Scientist: The target is the SH2 domain of human Src-like-adapter: WLFEGLGRDKAEELLQLPDTKVGSFMIRESETKKGFYSLSVRHRQVKHYRIFRLPNNWYYISPRLTFQCLEDLVNHYSEVADGLCCVLTTPC

The starting nanobody, numbered sequentially along its chain, is: EVQLLESGGGEVQPGGSLRLSCAASGFRVRDYVMSWYRQAPGKQREWVSYILLSGGTAYAESVKGRFTISRDNAKNTLYLQMSSLRAEDTAVYYCAKMVRYRDPRGDWLQKLVWGQGTLVTVKP

Co-folded model of the target and the binder:
Amino acid sequence: WLFEGLGRDKAEELLQLPDTKVGSFMIRESETKKGFYSLSVRHRQVKHYRIFRLPNNWYYISPRLTFQCLEDLVNHYSEVADGLCCVLTTPC
Amino acid sequence: EVQLLESGGGEVQPGGSLRLSCAASGFRVRDYVMSWYRQAPGKQREWVSYILLSGGTAYAESVKGRFTISRDNAKNTLYLQMSSLRAEDTAVYYCAKMVRYRDPRGDWLQKLVWGQGTLVTVKP
């Protein structure tokens, strides 16, 4: 589910293909800012969430919920939407 | 107007204790990730501790077990309790508010809003 150098527009194109389903998602790493990530999720439309970093290199989308690694973030939002548009279901 | 006003710095003997305060105005400290940073002479500013909206805390390895971050939401104030102070802790200490904002391209970014700093000197 991790993509390097994939832009917002290309992510929308891929997540809007006819065979994608609700909760299809990807995590995109910025090509210009290594270690900075975004989550893209298909619901009715594609929604994009910035994954922020804390000074100790933990991750969060909402500052109430933090994760040590991207895998823990994906696992959490695969179990409960918790403020996202939907639950993460299928890696794109 | 957002303001962060640090106080409580001063001189202390090695092994001593100080409590730093950061009085906030223009926002509620409970709504943001709040943090302490420090800058020793000739060095880059380094992270010391943060407190999450949930109340969860984290510390730089160099201060773990000696420093405690806390907040008082009724007084809108962030604290750093420092104990077992060492000469290497000598620095200007800064309170910081982590804010998210949208850049002109619509991407969410984050930055720190800083206080003025308070000097802590641990005598050799």
């Amino acid at each position: 589910w991790l993509f390097e150098g994939l832009g917002r527009d290309k992510a929308e194109e891929l997540l809007q293909l006819p065979d994608t389903k609700v909760g299809s998602f990807m995590i995109r790493e910025s090509e210009t800012k290594k270690g900075f990530y975004s989550l893209s999720v298909r619901h009715r439309q594609v929604k994009h969430y910035r994954i922020f970093r804390l000074p100790n290199n933990w991750y969060y989308i909402s500052p109430r919920l933090t994760f040590q690694c991207l895998e823990d973030l994906v696992n959490h939002y695969s179990e409960v939407a918790d403020g996202l548009c939907c639950v993460l279901t299928t890696p794109c | 107007e957002v303001q962060l006003l640090e106080s409580g710095g001063g001189e202390v003997q090695p092994g001593g204790s100080l409590r730093l305060s950061c009085a906030a105005s223009g926002f509620r400290v409970r709504d943001y990730v709040m943090s302490w940073y420090r800058q020793a002479p000739g060095k880059q500013r380094e992270w010391v501790s943060y407190i999450l909206l949930s109340g969860g805390t984290a510390y730089a390895e160099s201060v773990k077990g000696r420093f405690t971050i806390s907040r008082d939401n009724a007084k809108n104030t962030l604290y750093l309790q420092m104990s077992s102070l060492r000469a290497e802790d000598t620095a200007v200490y800064y309170c910081a508010k982590m804010v998210r904002y949208r850049d002109p391209r619509g991407d969410w970014l984050q930055k720190l809003v800083w206080g003025q700093g308070t000097l802590v000197t641990v005598k050799p």

Colleague: The structures and outcomes here all come from predictions rather than measurements.

Scientist: Does Q110→E, in the binder's CDR3, weaken or strengthen binding to the target?

Colleague: It weakens predicted binding, so the starting design remains the baseline. Q110 rests against target F52 and forms hydrogen bonds with target Y60 and the backbone of R53. Glutamate has nearly the same shape, but it is charged and lacks the amide's hydrogen-bond donor. Either difference could matter, though the variant has no reliable pose to show which.

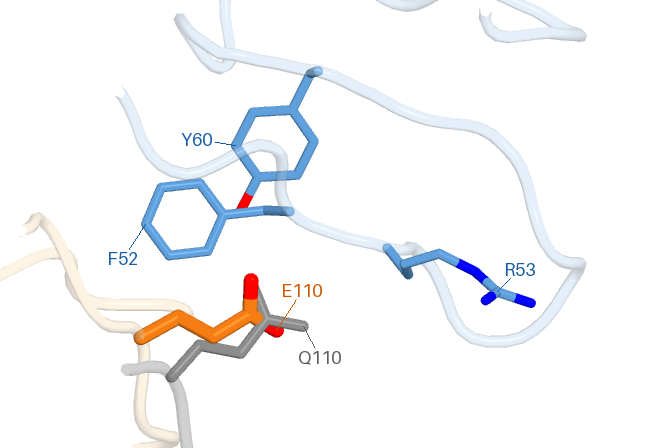
Q110→E beside target F52, R53 and Y60, with the old side chain in gray, the new one in orange and target residues in blue. Each close-up shows one of several predicted models, with close polar atoms joined by dashes; the text goes by what most predictions agree on, which may be fewer bonds.

Scientist: Is binding lower or higher after R100→F, in the same loop?

Colleague: Neither; it is predicted to be essentially the same, and the baseline stands. R100 touches target F52 and hydrogen-bonds to the backbone of target I61. Phenylalanine gives up that bond and lies against target R50 and F52. The binder also shifts: its V33 and S54 gain contacts, while its L52, L53 and M98 lose some. The gains and losses may roughly cancel.

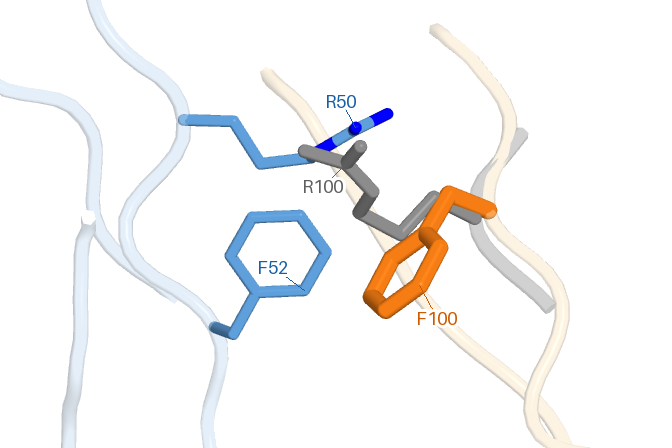
R100→F with target R50 and F52, the old binder overlaid on the new pose.

Scientist: Say whether R100→V raises binding.

Colleague: It doesn't; it lowers predicted binding, so arginine stays. This variant cannot be placed on the target with confidence. A short, branched valine cannot make arginine's side-chain bond to target I61, and it may offer too little surface to compensate.

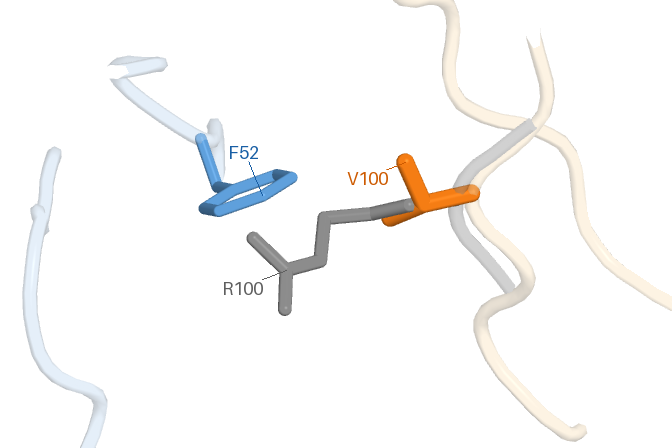
R100→V with target F52, the old binder overlaid on the new pose.

Scientist: I only have budget for variants that improve binding. Does L53→S, in CDR2, qualify?

Colleague: It doesn't; computed binding goes down, and leucine is kept. Binder L53 sits against target P63 and R64. A proline ring and the carbon stretch of an arginine both suit a nonpolar partner, and small, polar serine probably covers them poorly. That is an inference, since the new pose is uncertain.

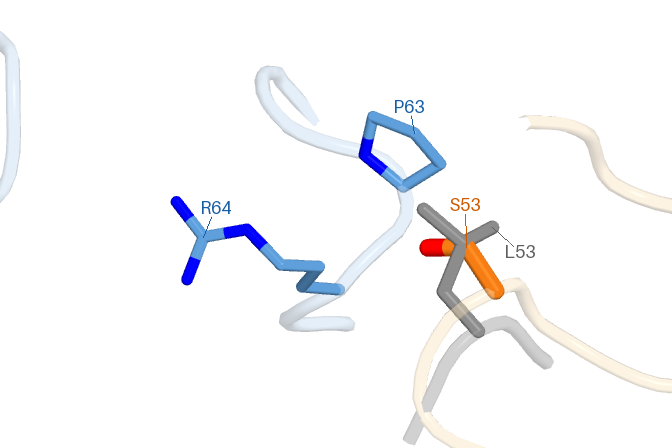
L53→S with target P63 and R64.

Scientist: If the Q110→F variant were made, would it lose its grip on the target?

Colleague: Yes, its grip is expected to loosen greatly, so the baseline is unchanged. A phenyl ring can form neither of glutamine's hydrogen bonds to target R53 and Y60, and its bulk may not fit beside target F52. No dependable binding arrangement emerges for it.

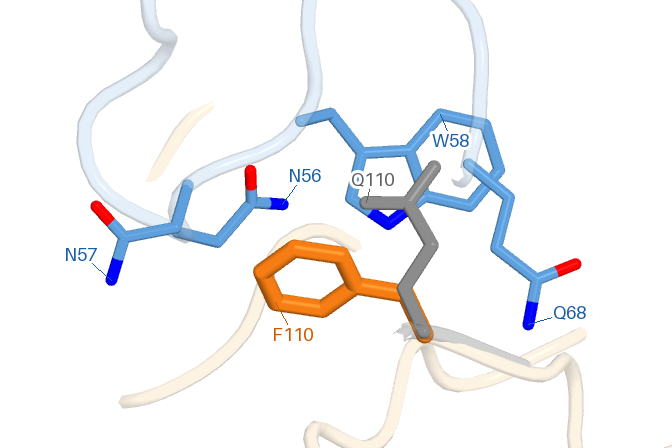
Q110→F with target N56, N57, W58 and Q68, the old binder overlaid on the new pose.

Scientist: Is V33→I, in CDR1, a gain-of-affinity mutation?

Colleague: Yes, predicted affinity improves, and this becomes the baseline. Valine only grazes target L54 and P63. Isoleucine, one carbon larger, settles against both and also reaches target Y60. Binder L52 loses its close contact with target L54, but filling this nonpolar patch more fully seems to outweigh that.

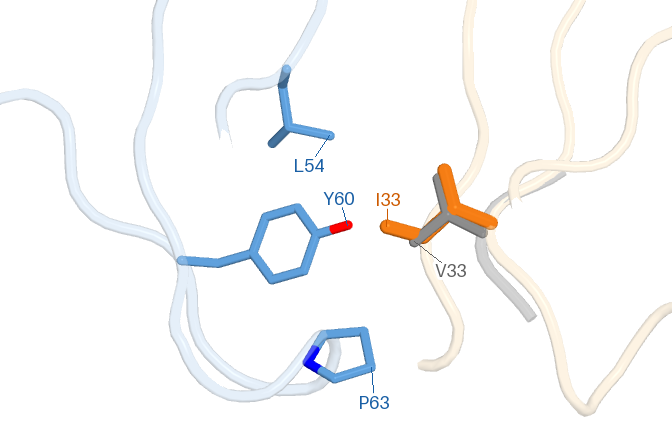
V33→I with target L54, Y60 and P63.

Scientist: With I33 in place, does R100→L weaken or strengthen binding?

Colleague: Neither; modelled binding is steady, and the mutation is not adopted at this step. In this baseline, R100 touches target F52 and P63 and bonds to the I61 backbone. Leucine keeps only the F52 contact, and binder W108 comes away from F52. Meanwhile, binder R105 and D107 gain hydrogen bonds to target T32, which may offset those losses.

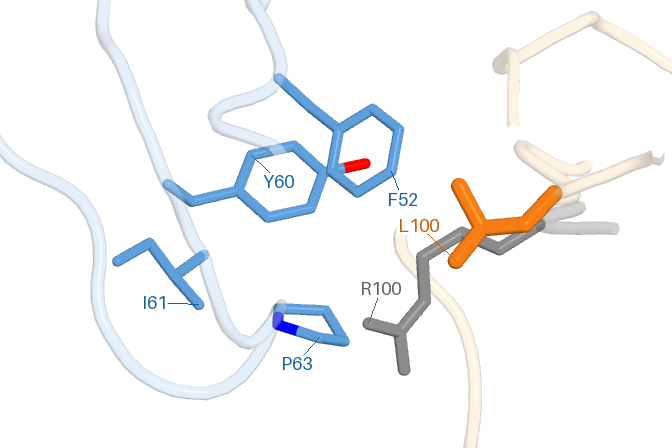
R100→L with target F52, Y60, I61 and P63.

Scientist: On that same baseline, is binding lower or higher after R100→V?

Colleague: Lower, by prediction, so valine is set aside. Like leucine, it holds on to target F52 but loses P63 and the I61 bond, and binder W108 again leaves F52. Binder M98 gains a contact with target P55, but binder R102 now lies near target R8, and binder R105 near target K33. Repulsion between those positive charges may add to the cost of a short side chain.

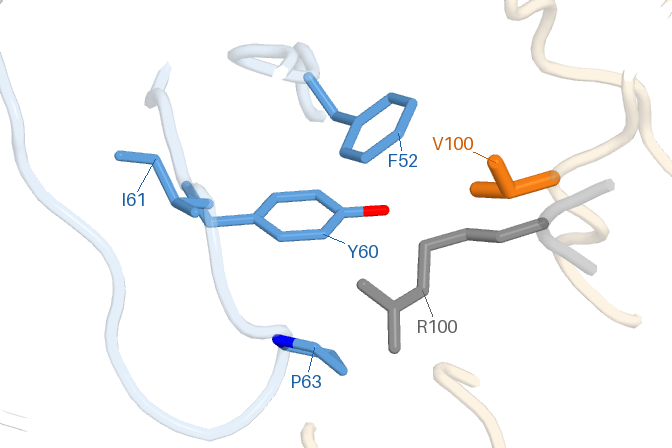
R100→V with target F52, Y60, I61 and P63.

Scientist: Say whether M98→L, in CDR3, raises binding.

Colleague: It does, slightly, in the prediction, and L98 joins I33 in the baseline. Methionine and leucine both lean on target Y60, so the contacts don't explain the gain. Leucine is less flexible and might pay a smaller price for being held in place, but that is a guess.

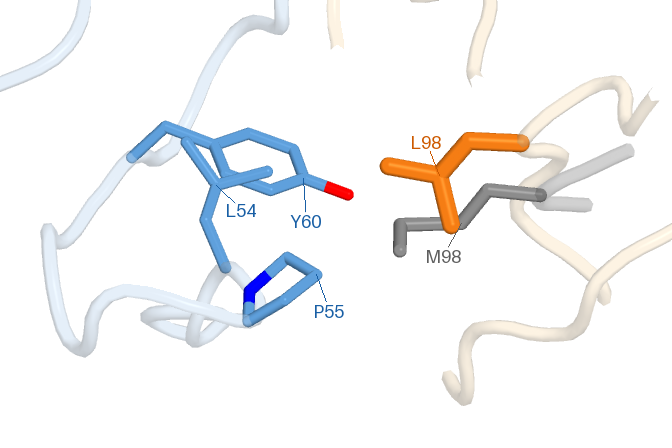
M98→L with target L54, P55 and Y60.

Scientist: On top of V33→I + M98→L, does Q110→E earn a place in my budget?

Colleague: It doesn't; predicted binding goes down, and glutamine stays. Glutamate still touches target F52 and bonds to Y60, but the hydrogen bond to the target's R53 backbone is gone. That fits with glutamine donating a hydrogen to a backbone carbonyl, which charged glutamate cannot do. Binder L98 also loses touch with target Y60.

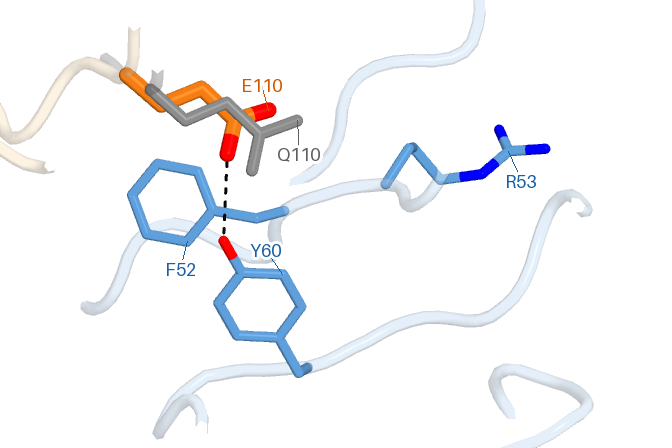
Q110→E with target F52, R53 and Y60.

Scientist: Would a Q110→L variant lose its grip?

Colleague: Yes, its modelled grip loosens, so it is not kept. Leucine preserves the contact with target F52 but forfeits the hydrogen bonds to R53 and Y60. Binder R100 also loses its bond to target I61, and binder L98 leaves Y60. CDR2 gains contacts with target P63 and R64, including two hydrogen bonds, but these apparently cannot replace what CDR3 gives up.

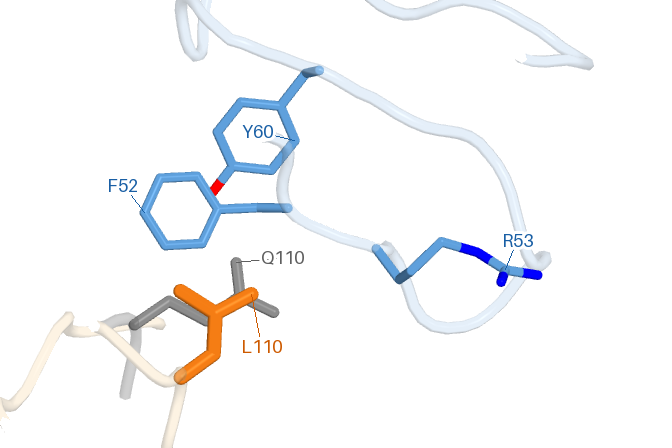
Q110→L with target F52, R53 and Y60.

Scientist: With both I33 and L98 present, is R100→L a gain-of-affinity mutation?

Colleague: Yes, computed affinity improves, and L100 enters the baseline. Here arginine touches target F52 and bonds to the I61 backbone. Leucine trades that bond for contact with three target rings, F52, Y60 and P63, a good match for a nonpolar side chain, although binder L98 loses its contact with Y60.

Scientist: Why does that differ from the earlier step with the same mutation?

Colleague: There, leucine reaches only target F52. The two backgrounds differ only by M98→L, so position 98 may influence how the loop seats residue 100.

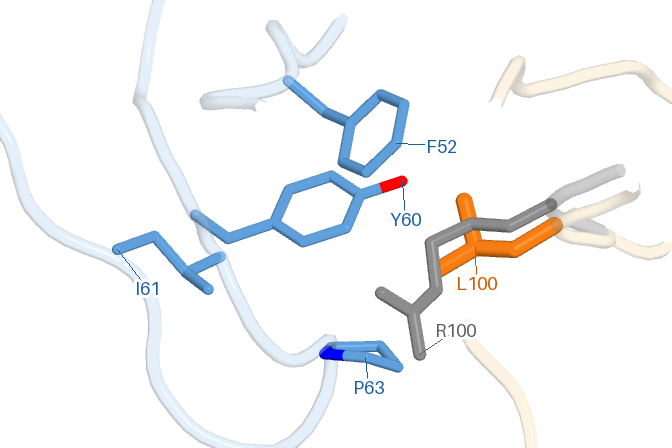
R100→L with target F52, Y60, I61 and P63.

Scientist: Does R28→T, in CDR1, weaken or strengthen binding?

Colleague: Neither; predicted binding holds steady, and the baseline keeps R28. Neither arginine nor threonine makes a consistent contact with the target here, which probably explains why the change in size and charge matters so little.

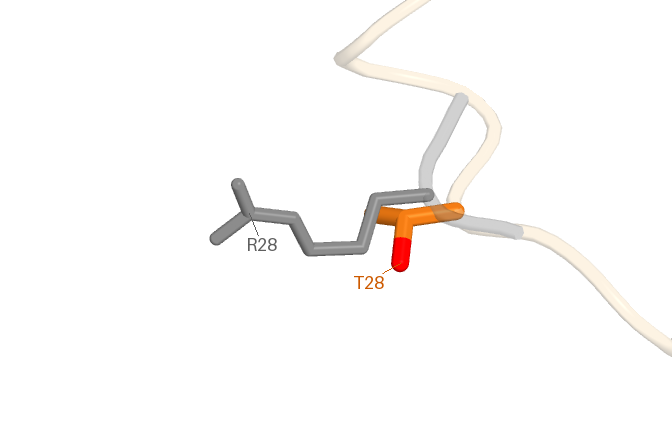
R28→T, with no target residue near enough to be drawn.

Scientist: Is binding lower or higher after Q110→N?

Colleague: It is predicted to be far lower, so Q110 remains. Asparagine has the same amide on a chain one carbon shorter. It may be unable to reach the target's R53 backbone and Y60 while lying against F52, as glutamine does. There is no trustworthy pose to confirm this, but the result suggests that length matters as well as chemistry.

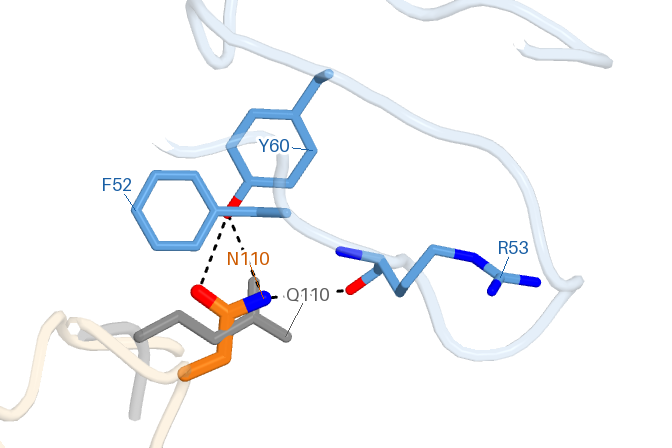
Q110→N with target F52, R53 and Y60.

Scientist: Say whether L52→A, in CDR2, raises binding.

Colleague: It doesn't; it lowers modelled binding, and leucine is retained. Binder L52 only brushes target L54 and T66, and alanine makes no lasting contact at all. Binder R105 also ends up near target R8, another positive charge. Such light contacts don't fully explain the drop, though leucine may also support its neighbours in the binder.

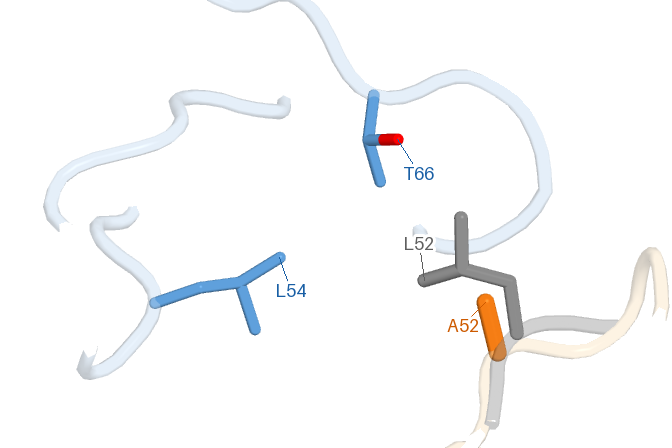
L52→A with target L54 and T66.

Scientist: Which design is best overall?

Colleague: The one carrying V33→I + M98→L + R100→L. Its predicted binding is far better than that of the start, and its interface is modelled with moderate confidence. Its sequence is: EVQLLESGGGEVQPGGSLRLSCAASGFRVRDYIMSWYRQAPGKQREWVSYILLSGGTAYAESVKGRFTISRDNAKNTLYLQMSSLRAEDTAVYYCAKLVLYRDPRGDWLQKLVWGQGTLVTVKP

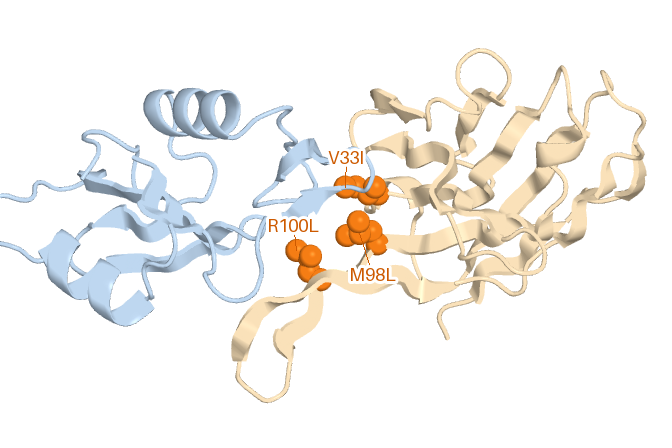
The whole final complex, with the target in pale blue, the binder in pale orange and the side chains that differ from the start as orange spheres.

Scientist: So what does this target want from a binder?

Colleague: The predictions favor nonpolar side chains over the target's F52, L54, Y60 and P63. In the binder, that means isoleucine rather than valine at 33, leucine by a slight margin at 98, and leucine at 100 when L98 is present. Beside these they favor glutamine at 110, whose amide reaches the target's R53 backbone and Y60. In CDR2 they prefer leucine at 53, against target P63 and R64, and at 52 despite its light contact.

Binder W47 and Y50 cover target P55 and N56, with Y50 also touching L54 and hydrogen-bonding to N56, while binder W108 rests on target F52. No step varies these three aromatic residues, so their importance is inferred from contacts alone.

The predictions argue against shrinking binder position 52 to alanine, 53 to serine or 100 to valine, and perhaps against bringing CDR3 arginines near target R8 or K33. Most consistently, they disfavor replacing Q110, whether with an acid, a nonpolar side chain or a shorter amide.